Mutating a nanobody against a Helicobacter ribonuclease P protein

The target, the protein component of Helicobacter ribonuclease P, has this sequence: MKLDSLKTKLEFDFVYKNAKKFFYKHFILYALRISHHQPPHFRDKKILQSIQSRKAAIYLGFSISRKIGKANKRNLLKRRIKAIVYENSAHYEGLIFIFVAKDGATSLAFPMLKRDVLSAFTRAYDMLCFPSQKSSLKKRYECY

The starting binder is a nanobody with this sequence: EVQLVESGGGLVQAGGSLRLSCVASGITVSSNVLAWYRQPPGNERDWVATIFDDILILADSVKGRFTVSRDNAKNTLYLQMNSLEPEDTATYYCWDRNNKIWGQGTLVTVSS

Predicted structure:
Amino acid sequence: MKLDSLKTKLEFDFVYKNAKKFFYKHFILYALRISHHQPPHFRDKKILQSIQSRKAAIYLGFSISRKIGKANKRNLLKRRIKAIVYENSAHYEGLIFIFVAKDGATSLAFPMLKRDVLSAFTRAYDMLCFPSQKSSLKKRYECY
Amino acid sequence: EVQLVESGGGLVQAGGSLRLSCVASGITVSSNVLAWYRQPPGNERDWVATIFDDILILADSVKGRFTVSRDNAKNTLYLQMNSLEPEDTATYYCWDRNNKIWGQGTLVTVSS
């Protein structure tokens, strides 16, 4: 299972433009389904293809303003979220995520952070990746 | 072999309650990511709820009216449906995300 990051401003902007938003008390999660996205513009299509060429199952970006906390606290938050997602990565394949921190995110106790992160990522998967086709019950149910 | 068998569907009047069961074999209900979906007549299958460890996530349309629980001794997942509306009429399916297995479904009809 491979977890990769978003690398460039263009990649972040693409995800912000096309993703569904999931609002939590201390963060917003942006989520985009890789395999079912067909961007209308050639440039956006090339950005998606560039992301896909890295052959990761999950992509994760962070937006954590300096106003949220000191650098060590922000880095700890990132490490904790990456660990939670990596440990449960089989349940989230085929998605691109951006985690946008809000006030209080760096102050959450780990059990509370883990609960909210798992809830958000699982909700995103269930809303974006369930089968919409009714023509065959034998069709594979995949996000990716 | 993994199997999920739903039961408890039937005809109920609006405002009523119903509890659906999903009996599992070949898995342990406490260890898998399990979900309820529903398929209204003539429509696509819609997500209803997911349970993952001790975390329950409900679709907005059923929040406050539905809940999910487990009985580990009976290896059974439950969907408790309260304050039923005609729009809740559907075939309800249990889904095991880990093995990508559907149950056969149980029909719920809510009359006005």

The nanobody sits against a helical face of the target running from Arg115 to Met127, and also reaches the target's Asn88, His91 and a loop bearing Phe130 and Pro131. It uses framework residues as well as its binding loops, the CDRs. Numbering is sequential along each chain and follows no antibody scheme. All structures and binding outcomes here are computed predictions, with no assay behind them. Each candidate is compared with the working design, the best one so far.

The first candidate is Ile57Phe, in CDR2, where isoleucine packs against the target's Ser119, Thr122 and Arg123. As a result of the mutation, predicted affinity decreases sharply. No reliable pose emerges, suggesting that an aromatic ring is too bulky to lie against this part of the helix.

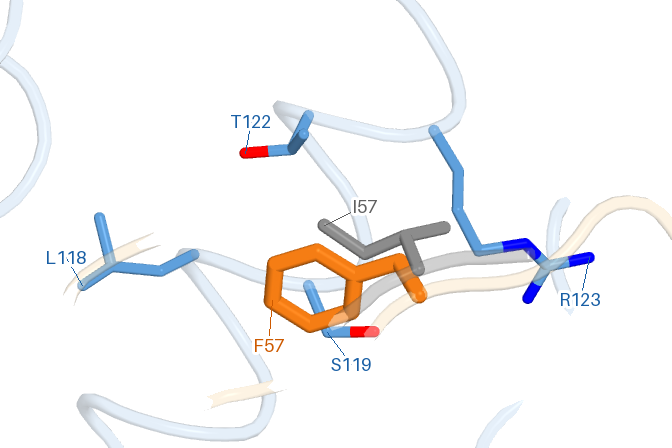
Ile57Phe beside target Leu118, Ser119, Thr122 and Arg123, with the old side chain gray, the new one orange and target residues blue. In every panel, a dashed line is a polar contact in that particular model; the text goes by what most predictions agree on, which may be fewer bonds.

Ile57Tyr replaces the same isoleucine with a ring bearing a hydroxyl. Predicted affinity after this mutation stands far below that of the working design. The pose is again uncertain, and a polar tip apparently cannot make up for the bulk. Isoleucine stays.

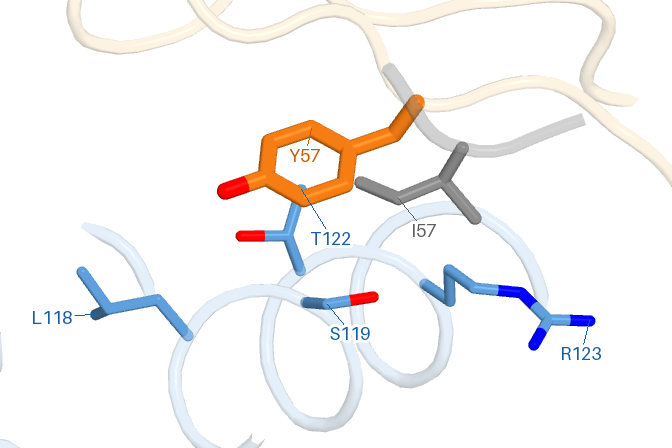
Ile57Tyr beside target Leu118, Ser119, Thr122 and Arg123.

Ile55Tyr alters a nearby CDR2 residue that rests on the target's Arg115, Leu118 and Ser119. Per the model, it greatly lowers affinity and is set aside. The binder has no dependable placement, perhaps because a long, rigid ring cannot settle where a compact aliphatic group does.

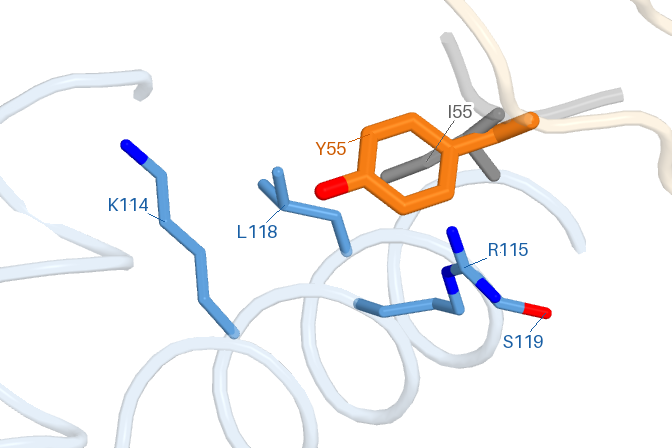
Ile55Tyr beside target Lys114, Arg115, Leu118 and Ser119.

Asn98Leu lies in CDR3, where asparagine only grazes the target's His91. After this mutation, the binder is expected to hold the target more loosely than the working design does. There is no trustworthy pose to explain why, and asparagine remains.

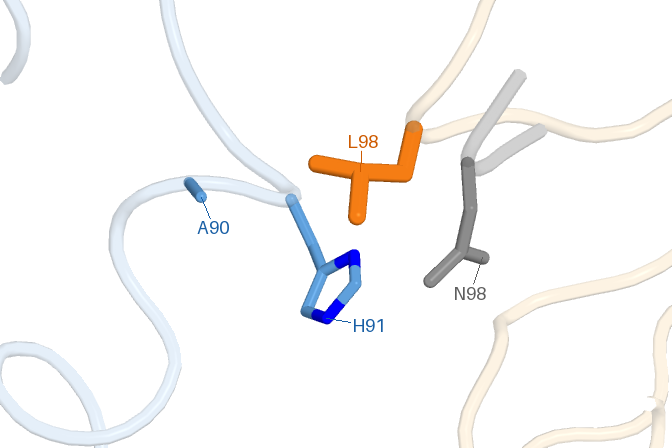
Asn98Leu beside target Ala90 and His91.

Trp95Arg changes a CDR3 residue with no consistent target contact. Engineered into the working design, it tightens predicted binding. The arginine forms a salt bridge with Glu142, near the target's C terminus, so a long, positive side chain seems to reach a partner that tryptophan cannot use. This candidate becomes the working design.

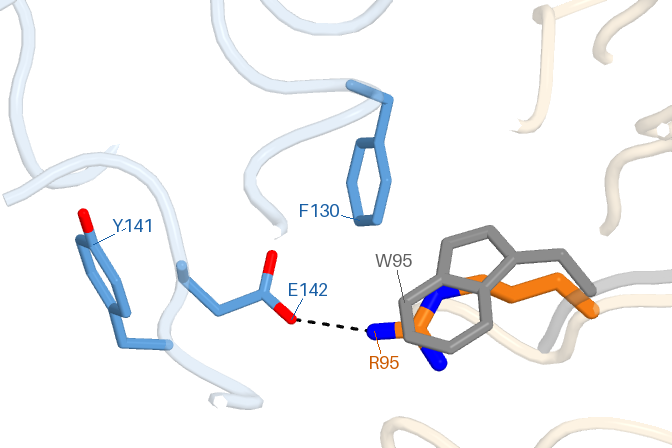
Trp95Arg beside target Phe130, Tyr141 and Glu142.

Lys100Asn alters another CDR3 residue without a lasting target contact. As a result, computed affinity decreases, and the mutation is dropped. The asparagine brushes the target's Tyr144 and binder Glu44 meets target Arg140, but binder Phe52 loses its packing on target Asn88 and His91. The cost may therefore come from a shift elsewhere in the interface.

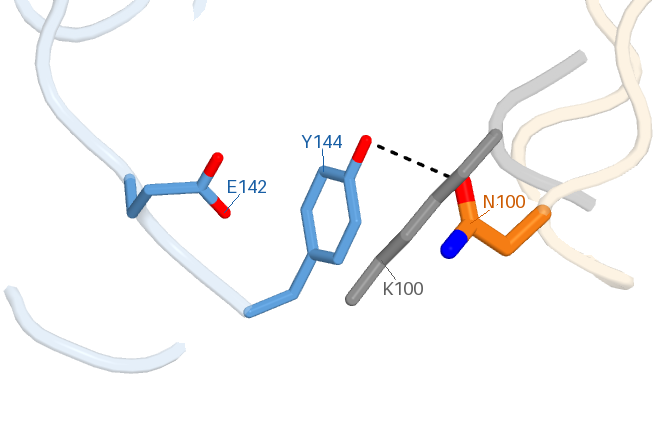
Lys100Asn beside target Glu142 and Tyr144.

Arg95Gln puts a neutral amide in place of the arginine paired with the target's Glu142. Modelled affinity afterward stands far below that of the working design, and no convincing pose is found. Glutamine offers neither arginine's charge nor tryptophan's broad surface, which may be why it fares so poorly. Arginine is kept.

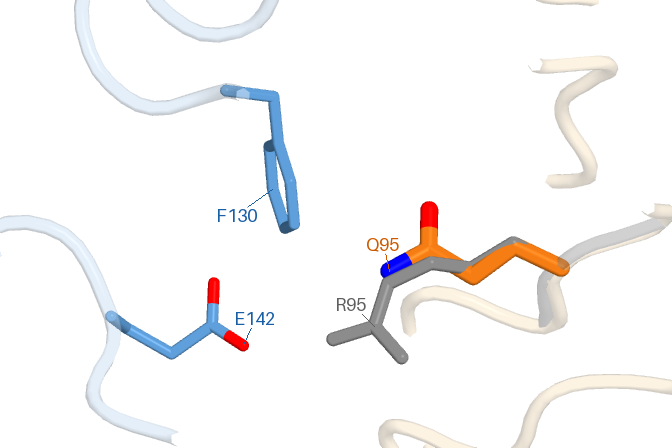
Arg95Gln, laid onto the earlier design's pose, beside target Phe130 and Glu142.

Ile57Val removes one carbon from the side chain lying on the target's Ser119, Thr122 and Arg123. Per the model, it boosts affinity. Valine still packs on Ser119 and Arg123, and binder Glu44 gains a contact with target Arg140. Taken with the two aromatic variants, this suggests a tight space best filled by a small branched residue. Val57 joins Arg95 in the working design.

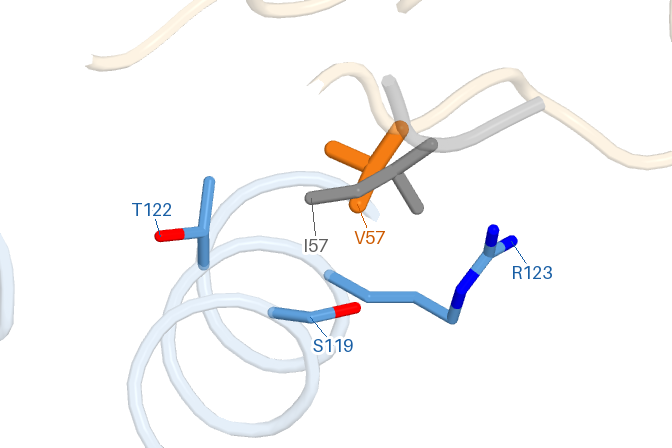
Ile57Val beside target Ser119, Thr122 and Arg123.

Thr50His replaces a CDR2 threonine that packs on the target's Thr122 and hydrogen-bonds to its Asp126. After the mutation, the binder is predicted to hold on far more loosely, with no well-defined pose. Histidine can also donate a hydrogen bond, but its ring probably fits neither the space nor the geometry of the small hydroxyl. Threonine stays.

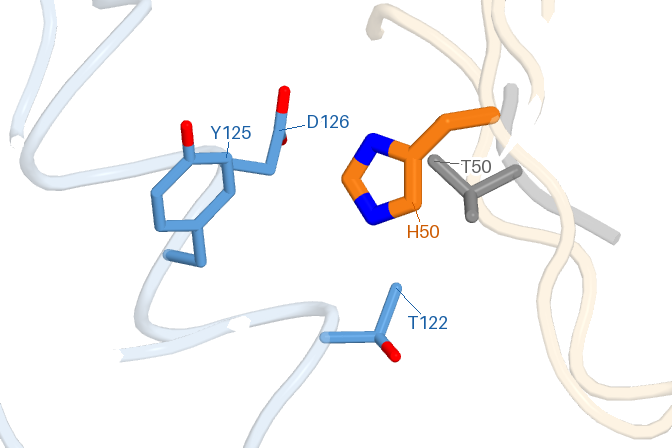
Thr50His beside target Thr122, Tyr125 and Asp126.

Asn98Leu is next tried in the updated working design, where the asparagine packs on the target's His91. In this background, it greatly loosens predicted binding and is discarded. Leucine touches target Ala90 as well as His91, and binder Lys100 reaches target Tyr144. These added contacts do not explain the loss, a reminder that touching more of the target need not help.

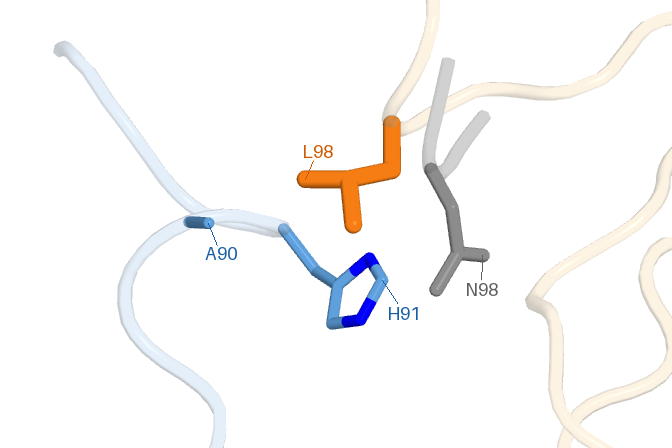
Asn98Leu in the updated design, beside target Ala90 and His91.

Arg97Lys changes a CDR3 arginine that hydrogen-bonds to the backbone of the target's His91, packs on its Tyr125 and forms a salt bridge with its Asp126. With lysine in place, predicted affinity roughly holds. Of those interactions only the salt bridge survives, so positive charge may be the main requirement here. Elsewhere, binder Asp46 meets target Gln133, while binder Arg95 loses its bridge to Glu142, which thus appears dispensable in this candidate. The working design keeps Arg97.

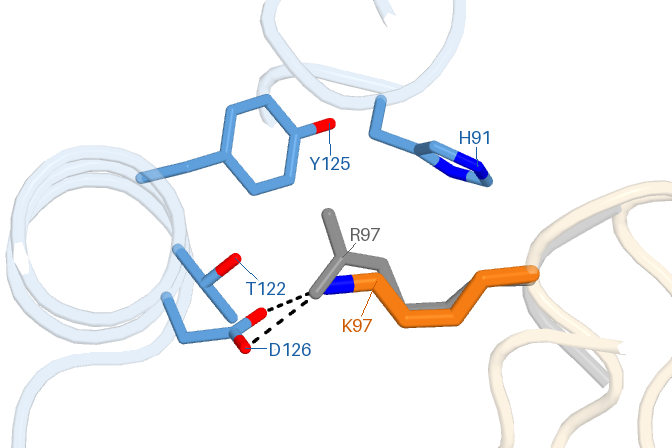
Arg97Lys beside target His91, Thr122, Tyr125 and Asp126.

Phe52Trp enlarges a CDR2 ring that now rests on the target's Asn88 and Leu118. Computed affinity after the mutation stands far below that of the working design. Tryptophan adds a contact with target His91, and binder Lys100 touches target Tyr144. However, backbone hydrogen bonds vanish between binder Trp47 and target Phe130 and between binder Leu58 and target Arg123, as does the packing of binder Asn43 on target Gln133. The larger ring plausibly levers the binder out of position, and it is not retained.

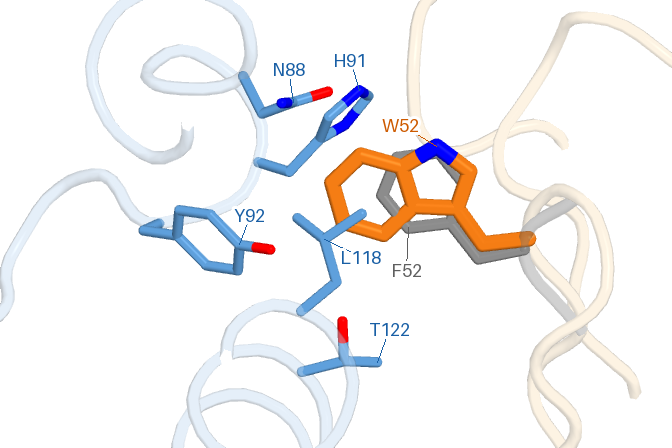
Phe52Trp beside target Asn88, His91, Tyr92, Leu118 and Thr122.

Asn98Ser shortens the side chain lying against the target's His91. Per the model, it lowers affinity, so asparagine stays. Serine hardly reaches His91, and two hydrogen bonds disappear, from binder Tyr37 to target Asp126 and from the backbone of binder Trp47 to target Phe130. Since leucine also does worse, this position may need both the size and the polarity of asparagine.

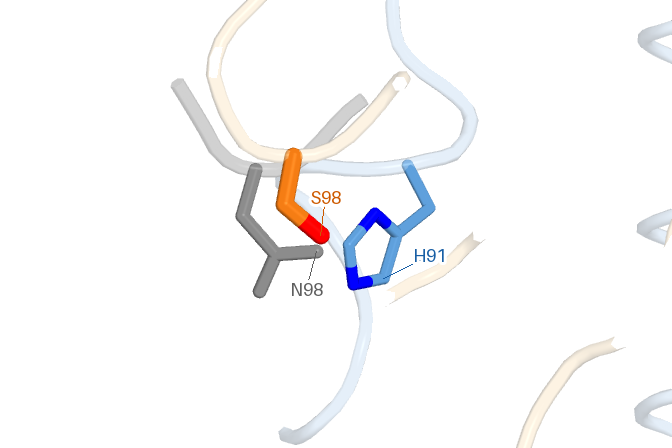
Asn98Ser beside target His91.

Phe52Ile exchanges the ring on the target's Asn88 and Leu118 for a smaller, branched side chain. After this mutation, the binder is expected to hold the target more tightly than the working design does. Isoleucine packs on Leu118 alone, and neighboring binder Asp53 gains a salt bridge with target Lys114, although binder Ile55 leaves target Ser119. Less bulk may let CDR2 settle into a better position, consistent with the tryptophan result. Ile52 is carried forward.

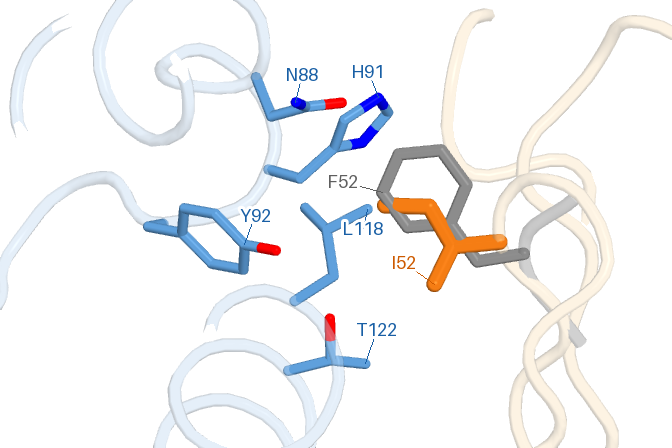
Phe52Ile beside target Asn88, His91, Tyr92, Leu118 and Thr122.

Ile55Val trims the residue that now packs on the target's Arg115 and Leu118. Engineered into the working design, it leaves predicted binding about the same. Valine keeps both contacts and adds target Ser119, while binder Asp46 loses touch with target Ser132. Either compact aliphatic residue seems adequate where tyrosine is not, and Ile55 remains.

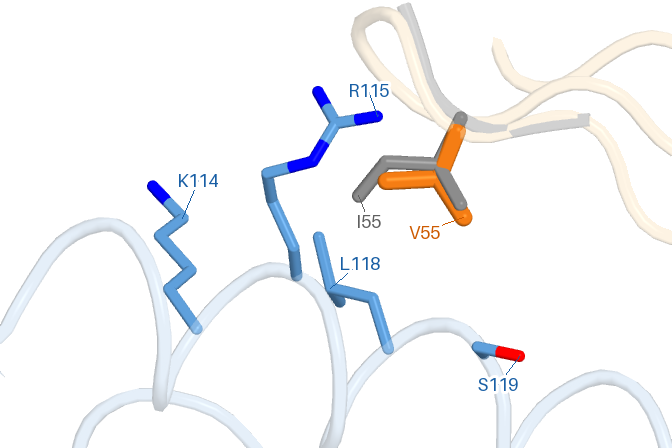
Ile55Val beside target Lys114, Arg115, Leu118 and Ser119.

The best design overall is Phe52Ile/Ile57Val/Trp95Arg, which has a confidently modelled interface and is predicted to bind far better than the starting nanobody. Its sequence is: EVQLVESGGGLVQAGGSLRLSCVASGITVSSNVLAWYRQPPGNERDWVATIIDDILVLADSVKGRFTVSRDNAKNTLYLQMNSLEPEDTATYYCRDRNNKIWGQGTLVTVSS

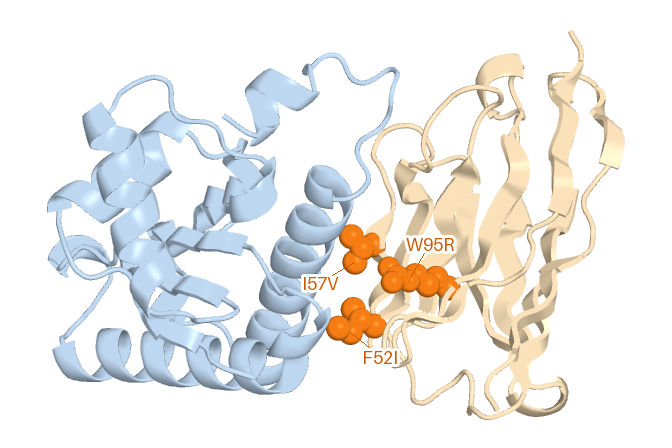
The whole final complex, with the target pale blue, the binder pale orange and side chains that differ from the start shown as orange spheres.

Against this target, the predictions favor compact aliphatic side chains along the helix from Arg115 to Arg123: isoleucine at binder position 52, isoleucine or valine at 55, and valine at 57. Charged partners flank this packing, with binder Asp53 meeting target Lys114 and binder Asp60 meeting target Arg123.

The target's Asp126 is the polar hub. It pairs with a positive residue at binder position 97, either arginine or lysine, and accepts hydrogen bonds from binder Thr50, Tyr37 and Trp47. The framework aromatics Tyr37, Trp47 and Trp102 also engage the target's Phe130, though they are not varied here. The predictions further prefer the binder's Asn98, Lys100 and Arg95, even though the Arg95 bridge to target Glu142 is not among the final modelled contacts.

What the predictions disfavor most consistently is added bulk in CDR2, namely histidine at 50, tryptophan at 52, tyrosine at 55, and phenylalanine or tyrosine at 57. In CDR3, they argue against glutamine at 95, leucine or serine at 98, and asparagine at 100.